# Reading the interface of a minibinder for Protein yippee-like

The target, Protein yippee-like: MPSCDPGPAPTCLPAKTFRSYLPRCHRTYSCVHCRAHLAKHDELISKSFQGSHGRAYLFNSVVNVGCGPAEQRLLLTGLHSVADIFCESCKTTLGWKYEQAFESSQKYKEGKYIIETSHMVKDNGWD

The starting minibinder, 70 residues long: SEEERRMERIRRILLMIIRILHERIMEARRRGLIPTLYFKILVYMFEMTNMIYNRLNPDDDNPYPLDLYQ

Backbone model:
Amino acid sequence: MPSCDPGPAPTCLPAKTFRSYLPRCHRTYSCVHCRAHLAKHDELISKSFQGSHGRAYLFNSVVNVGCGPAEQRLLLTGLHSVADIFCESCKTTLGWKYEQAFESSQKYKEGKYIIETSHMVKDNGWD
Amino acid sequence: SEEERRMERIRRILLMIIRILHERIMEARRRGLIPTLYFKILVYMFEMTNMIYNRLNPDDDNPYPLDLYQ
């Protein structure tokens, strides 16, 4: 297991700072537009989802993400309450959060986040 | 190595299972078998197999995506 120490502190602050930063020893995804950290690869649950802009990933947790209002939607897999999510830094739309799933087989998604891959780049730790 | 070969065989088996489940889910949709117990079982198995695949192959982009979650 690689060391999870944060990388060396920069000698000066970046031109743009974000509310949260992920450890540099982890493989991470960042916002394609502003490079805010969004998620660790270790938090990825499934790659089998699809959104309106292509393939989407289900994450256990994310950072630097704001949520819109929750709305009930009847999905192919049953009734869900979902909220659109966006990058807190640049406000670009990212995907959605499952607030509630009313079918028992679908409850594993509750509290989890979908981010479409077109809105992410692989950033730190991928080599 | 033997471990790398074993893991590759497991990966291929999981992808085969995922592909078969994906094909059967798509066929069930075309035949109007939604919502049925059969369809729910297929989707559950597909979702669980994909989670196992991701745990074992976190760097592989080969899962068959399914547009079930609009």

The site includes a target loop running from L44 to G51, a largely hydrophobic patch at L75, L76 and T77, and a helical stretch bearing Q106, Y108 and K109. The binder meets it mainly with its second helix and the long tail that follows.

All structures and binding effects described here are computed, not measured. Each design mutates the template, meaning the best binder so far, and only an improvement is carried forward.

## 1. V43I

V43, in the binder's second helix, only grazes target T77. What is the expected binding outcome of V43I relative to the template?

Likely impaired. The design has no reliable predicted placement, so its new contacts are unknown. The extra carbon may crowd its surroundings, but so faint an original contact explains little.

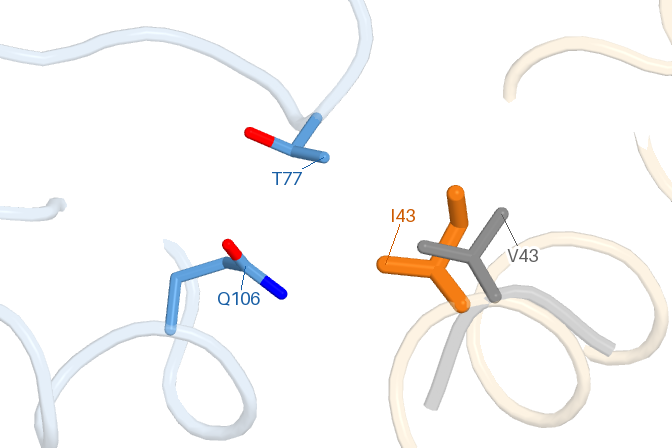
V43I near target T77 and Q106, with the old side chain gray, the new one orange and target residues blue. In every panel, a dashed line is a polar contact in that particular model; the discussion ignores those that don't recur across predictions.

## 2. Q70W

Q70 ends the binder's tail and brushes target L75. Is predicted binding up, down, or flat after Q70W?

Down. The binder's position becomes uncertain. A large aromatic ring pays off when it has somewhere to bury itself, and this one may find no such place.

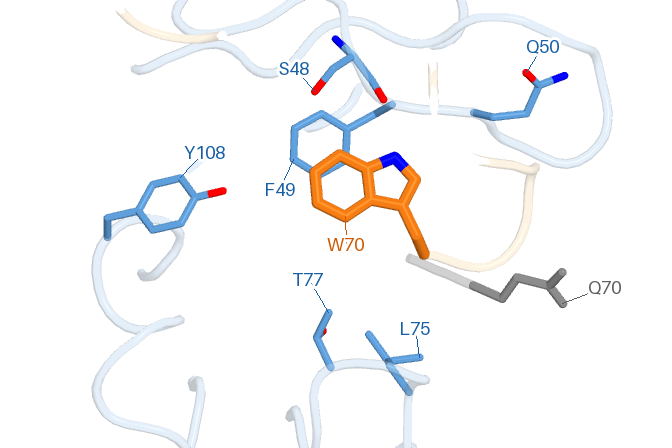
Q70W overlaid on the template's pose, near target F49, L75 and T77.

## 3. M45L+M51Q

In the second helix, M45 makes no lasting target contact, while M51 rests against target I45 and Y108. If we introduce M45L+M51Q, should we expect the binder to improve?

No, expect a decline. No dependable complex emerges. Glutamine's polar amide plausibly suits that hydrophobic surface less well than methionine does, although M45L could also contribute.

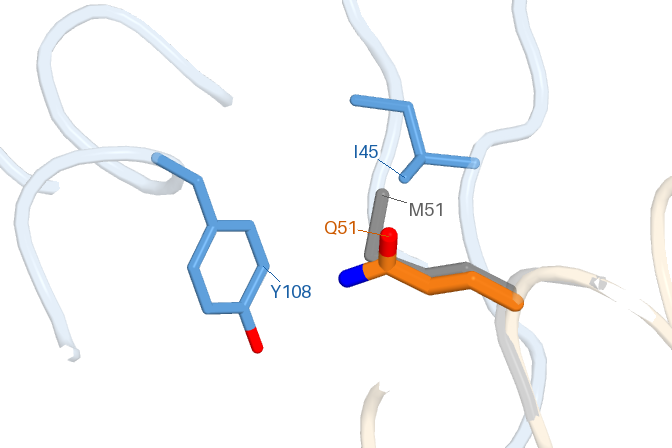
M51Q overlaid on the template's pose, beside target I45 and Y108.

## 4. M51W+Q70V

Binder M51 lies against target I45 and Y108, and the terminal Q70 just reaches target L75. How is M51W+Q70V expected to bind relative to the template?

Likely much more weakly. Its contacts cannot be assigned with confidence. Tryptophan may be too bulky for the space a flexible methionine fills, but its effect cannot be separated from that of Q70V.

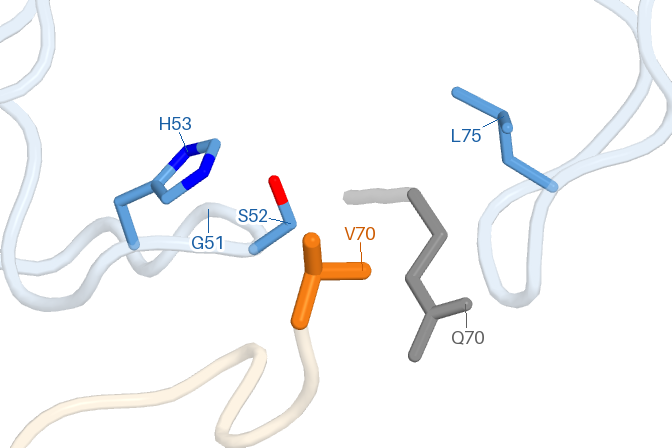
Q70V superimposed on the template's pose, near target G51, S52, H53 and L75.

## 5. F46V

F46, in the second helix, leans on target S48. Up, down, or flat: where does predicted binding go after F46V?

Down. The modelled binder finds no clear seat. Valine may be too short to cover the target loop as the ring does, and it is also less favorable in a helix.

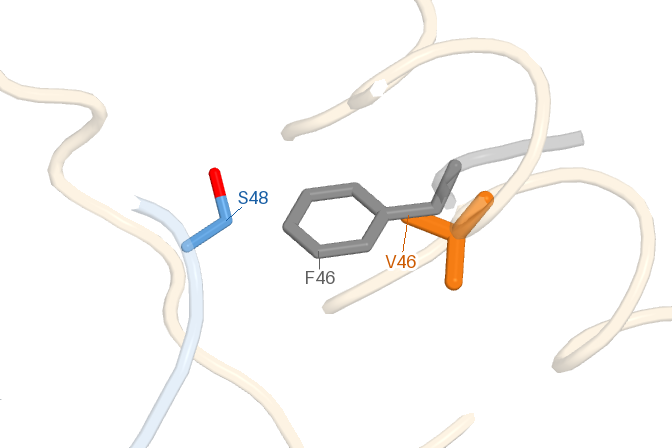
F46V beside target S48.

## 6. F46H

Histidine offers a different ring where binder F46 meets target S48. Should we expect F46H to improve the binder?

No, expect weaker binding. The bound arrangement is again uncertain. A ring alone appears insufficient, which suggests that phenylalanine's size or hydrophobicity matters.

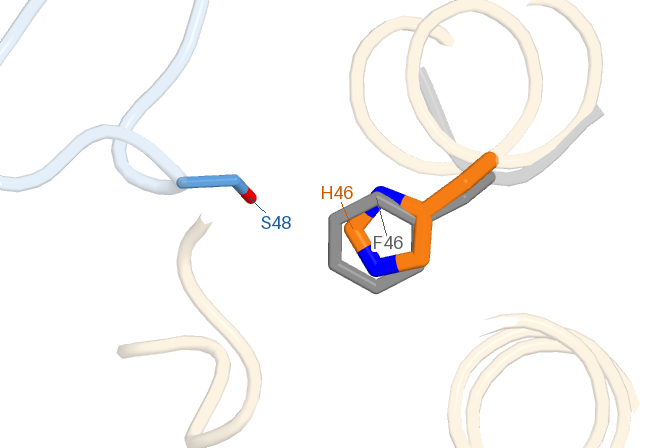
F46H next to target S48.

## 7. E47K+M51F

In the second helix, E47 hydrogen-bonds to target Q106 and touches target Y108, while M51 contacts target I45 and Y108. What binding outcome is expected for E47K+M51F?

Likely severely impaired, with no trustworthy placement. The charge reversal may bring repulsion from target K109, and a rigid ring may fit poorly at binder position 51. Either or both could be responsible.

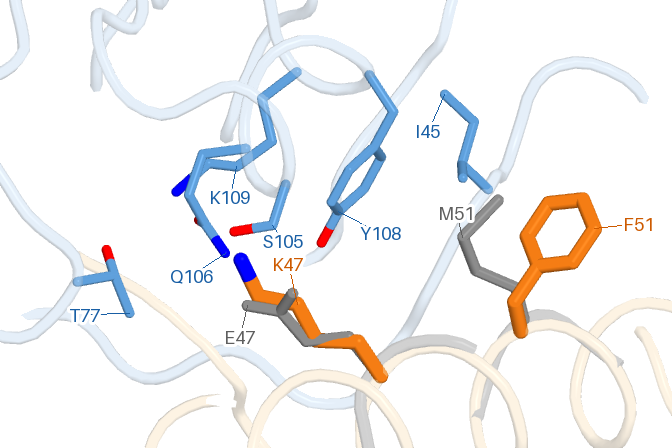
E47K+M51F overlaid on the template's pose, near target I45, Q106, Y108 and K109.

## 8. P58L

P58, in the tail, sits against target H41, and its backbone hydrogen-bonds to target H41 and K47. Is computed binding up, down, or flat after P58L?

Down. The leucine keeps no consistent contact with the target. Proline restricts the backbone, so it probably holds the tail in a shape that presents those hydrogen bonds.

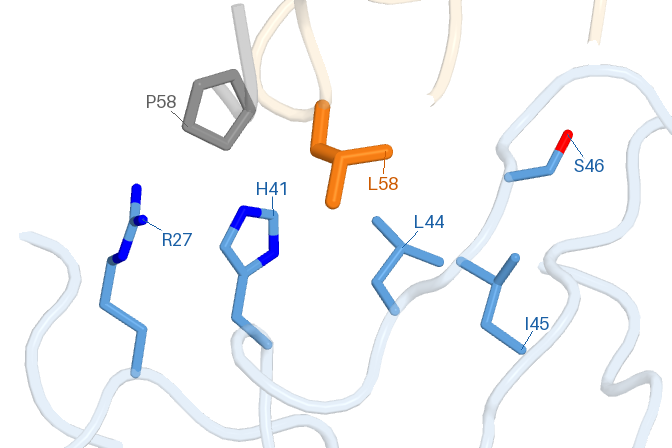
P58L near target R27, H41 and L44.

## 9. Y69V

Near the tail's end, Y69 nestles against target F49 and K109. If we introduce Y69V, should we expect tighter binding?

No, expect a decline. The prediction settles on no convincing complex. Valine probably lacks the reach and broad face that tyrosine offers to an aromatic ring and a lysine's carbon chain.

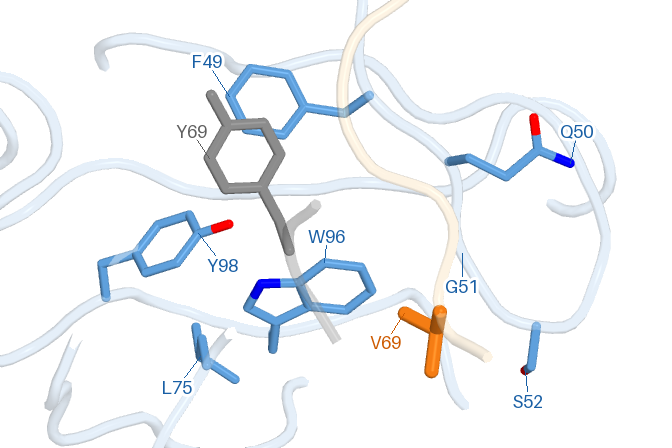
Y69V superimposed on the template's pose, near target F49, L75 and W96.

## 10. F39L+D61W

F39, in the second helix, presses on target L76, and D61, in the tail, hydrogen-bonds to target Y57. How is F39L+D61W expected to compare with the template?

Binding is likely far weaker, and the new contacts are unresolved. Leucine may cover target L76 less fully, and tryptophan may disrupt a polar stretch of the tail. This design cannot apportion the loss.

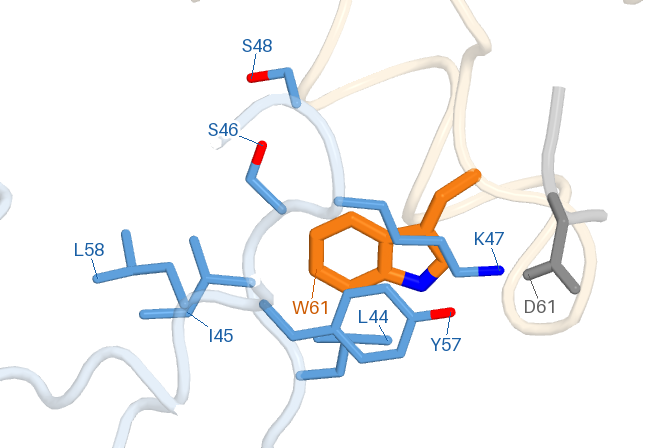
D61W overlaid on the template's pose, near target K47, S48 and Y57.

## 11. Y69I

Isoleucine puts a branched hydrocarbon where binder Y69 meets target F49 and K109. Does predicted binding go up, go down, or stay flat with Y69I?

Down, with no secure placement. Both valine and the larger isoleucine fall short, so hydrophobicity alone seems not to replace tyrosine's ring, length or hydroxyl.

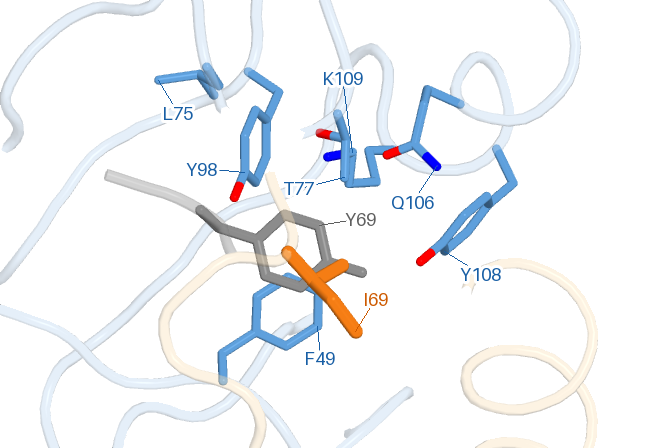
Y69I laid over the template's pose, near target F49, L75 and K109.

## 12. E47K+M48L

Helix neighbors E47 and M48 both touch target Y108, and E47 also hydrogen-bonds to target Q106. Should we expect an improvement from E47K+M48L?

No, expect a steep decline. The binder cannot be placed reliably. Both designs containing E47K fare very poorly, which casts suspicion on the charge reversal, though neither tests it alone.

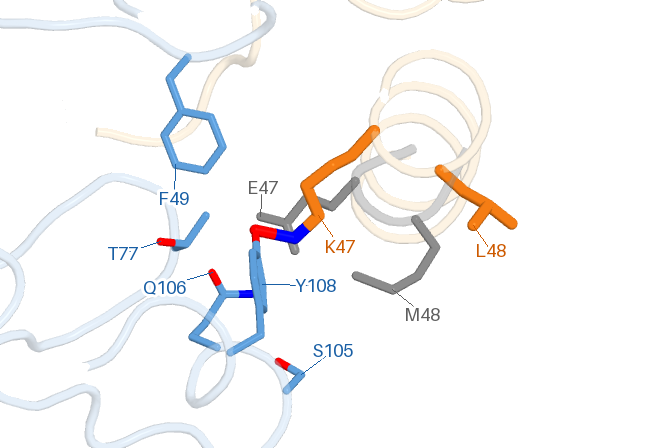
E47K+M48L near target S105, Q106 and Y108.

## 13. I34N

I34, in the loop between the binder's helices, lies against target L76. What is the expected effect of I34N on binding?

Likely a large loss, leaving no well-defined complex. Asparagine is similar in size but polar, so the likely cost is the hydrophobic cover over target L76.

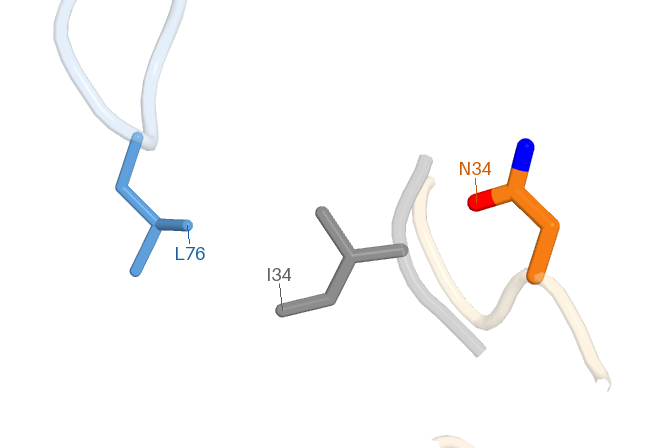
I34N overlaid on the template's pose, beside target L76.

## 14. F46Q

Glutamine brings a flexible amide to the spot where binder F46 rests on target S48. Is modelled binding up, down, or flat after F46Q?

Sharply down, and the binder's position is uncertain. Together with valine and histidine, this suggests that the position needs a broad nonpolar face, even opposite a polar serine.

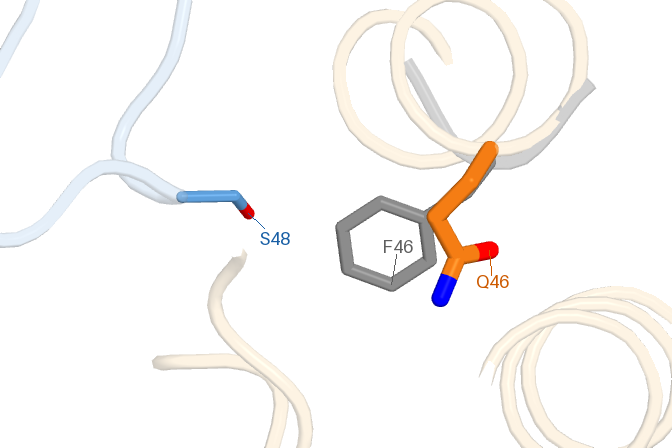
F46Q alongside target S48.

## 15. D61Q

The tail's D61 hydrogen-bonds to target Y57. If we introduce the longer, neutral side chain of D61Q, should we expect the binder to improve?

No, expect a large decline. No reliable contacts can be read. Glutamine can also form hydrogen bonds, so aspartate's charge or short reach may be what counts, perhaps by shaping the tail.

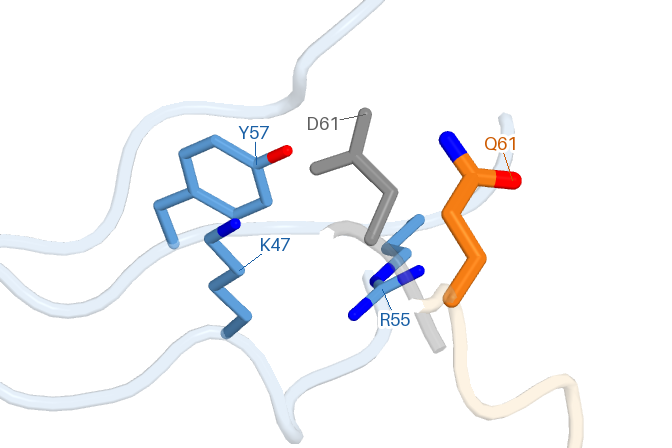
D61Q near target K47, R55 and Y57.

## 16. N57F

The binder's N57, early in the tail, makes only glancing contact with target K47. What is the expected binding outcome of N57F?

Likely greatly improved, and this design becomes the template. F57 itself has no persistent target contact. Elsewhere, binder D59 gains a hydrogen bond to target H41, while binder D61 loses its bond to target Y57, so that bond appears dispensable. The ring may help settle the tail, but the contacts do not explain so large a gain.

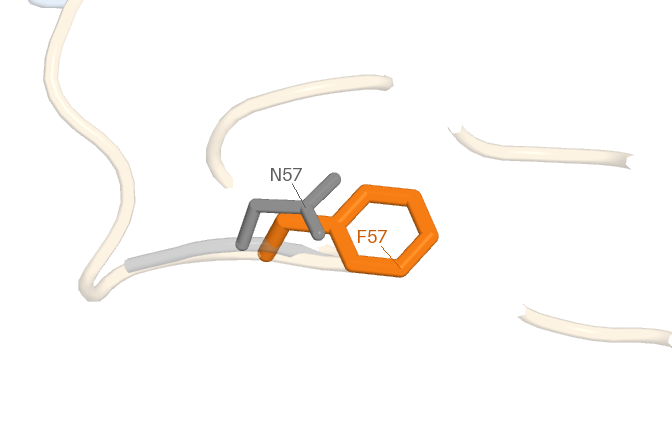
N57F, with no target residue close enough to be drawn.

## 17. M51V+D67N

In the template carrying N57F, helix residue M51 contacts target I45 and Y108, and tail residue D67 skims target Q50 and L76. Is predicted binding up, down, or flat after M51V+D67N?

Up, and both mutations join the template. V51 keeps the contact with target I45 but not Y108, and N67 settles against target Q50. A compact hydrophobic side chain seems sufficient in the helix, and a neutral amide may let the tail lie closer. Neither mutation can be credited alone.

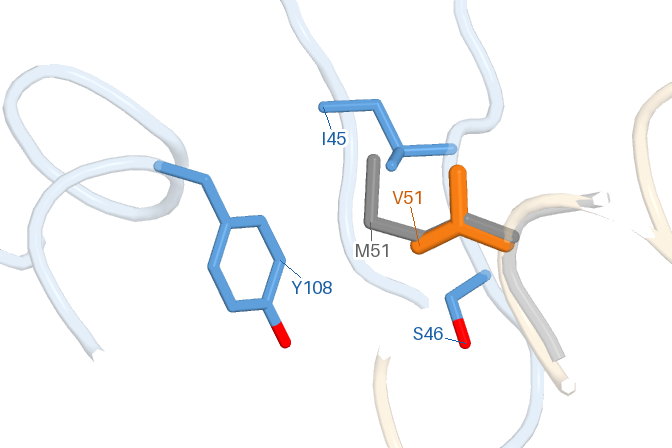
M51V near target I45, S46 and Y108.

## 18. N50R

The binder's N50, a helical turn from its F46, also rests on target S48. If we introduce N50R, should we expect an improvement?

No, expect a severe decline. The design has no credible bound arrangement. Arginine is probably too long for this close approach, and its charge may be unwelcome near target K47.

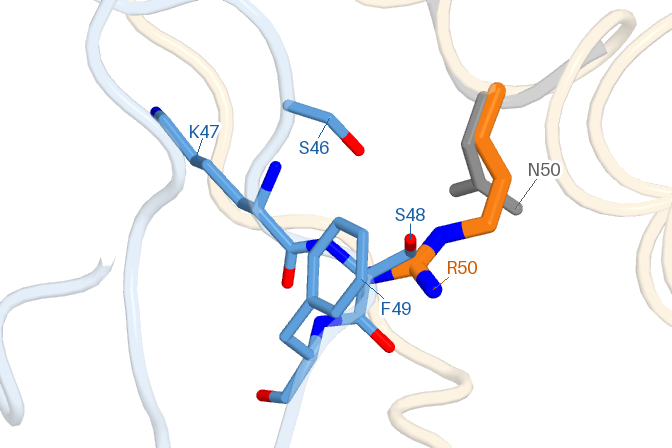
N50R overlaid on the template's pose, near target S46, K47, S48 and F49.

## The best design

The overall best is N57F+M51V+D67N, predicted to bind far better than the starting binder through a confidently modelled interface.

Its sequence: SEEERRMERIRRILLMIIRILHERIMEARRRGLIPTLYFKILVYMFEMTNVIYNRLFPDDDNPYPLNLYQ

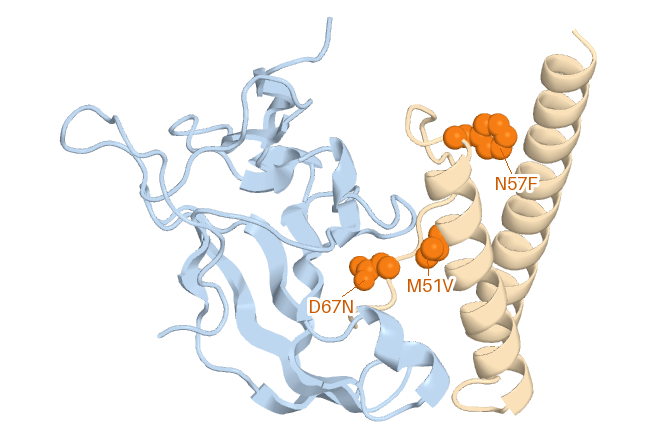
The final complex, with the target pale blue, the binder pale orange and side chains that differ from the start as orange spheres.

## What this target wants from a binder

The predictions favor hydrophobic cover for target L76, supplied by binder I34, F39 and L68. Against target S48 they favor phenylalanine at binder position 46 and the compact N50. Binder E47 suits the target's helical stretch, where in the final model it hydrogen-bonds to Q106 and Y108 and forms a salt bridge with K109. A modest nonpolar side chain at binder position 51 covers target I45, while binder N54 hydrogen-bonds to the backbone of target L44 and I45.

In the tail, the predictions favor residues that may set its shape: F57, P58 and D61. The tail's backbone hydrogen-bonds to target H41, K47, S48 and Q50, and binder D59 pairs with target R27. Binder N67, favored together with V51, meets target Q50. Tyrosine suits binder position 69, where it finally hydrogen-bonds to target R73 and lies against target L75, V82 and W96.

The predictions disfavor polar replacements at binder positions 34 and 46, branched aliphatic residues in place of the rings at 46 and 69, the tested replacements of P58 and D61, and added bulk at 43, 50 and 70. Lysine at 47 and aromatic or polar residues at 51 also look best avoided, though that evidence comes only from paired mutations.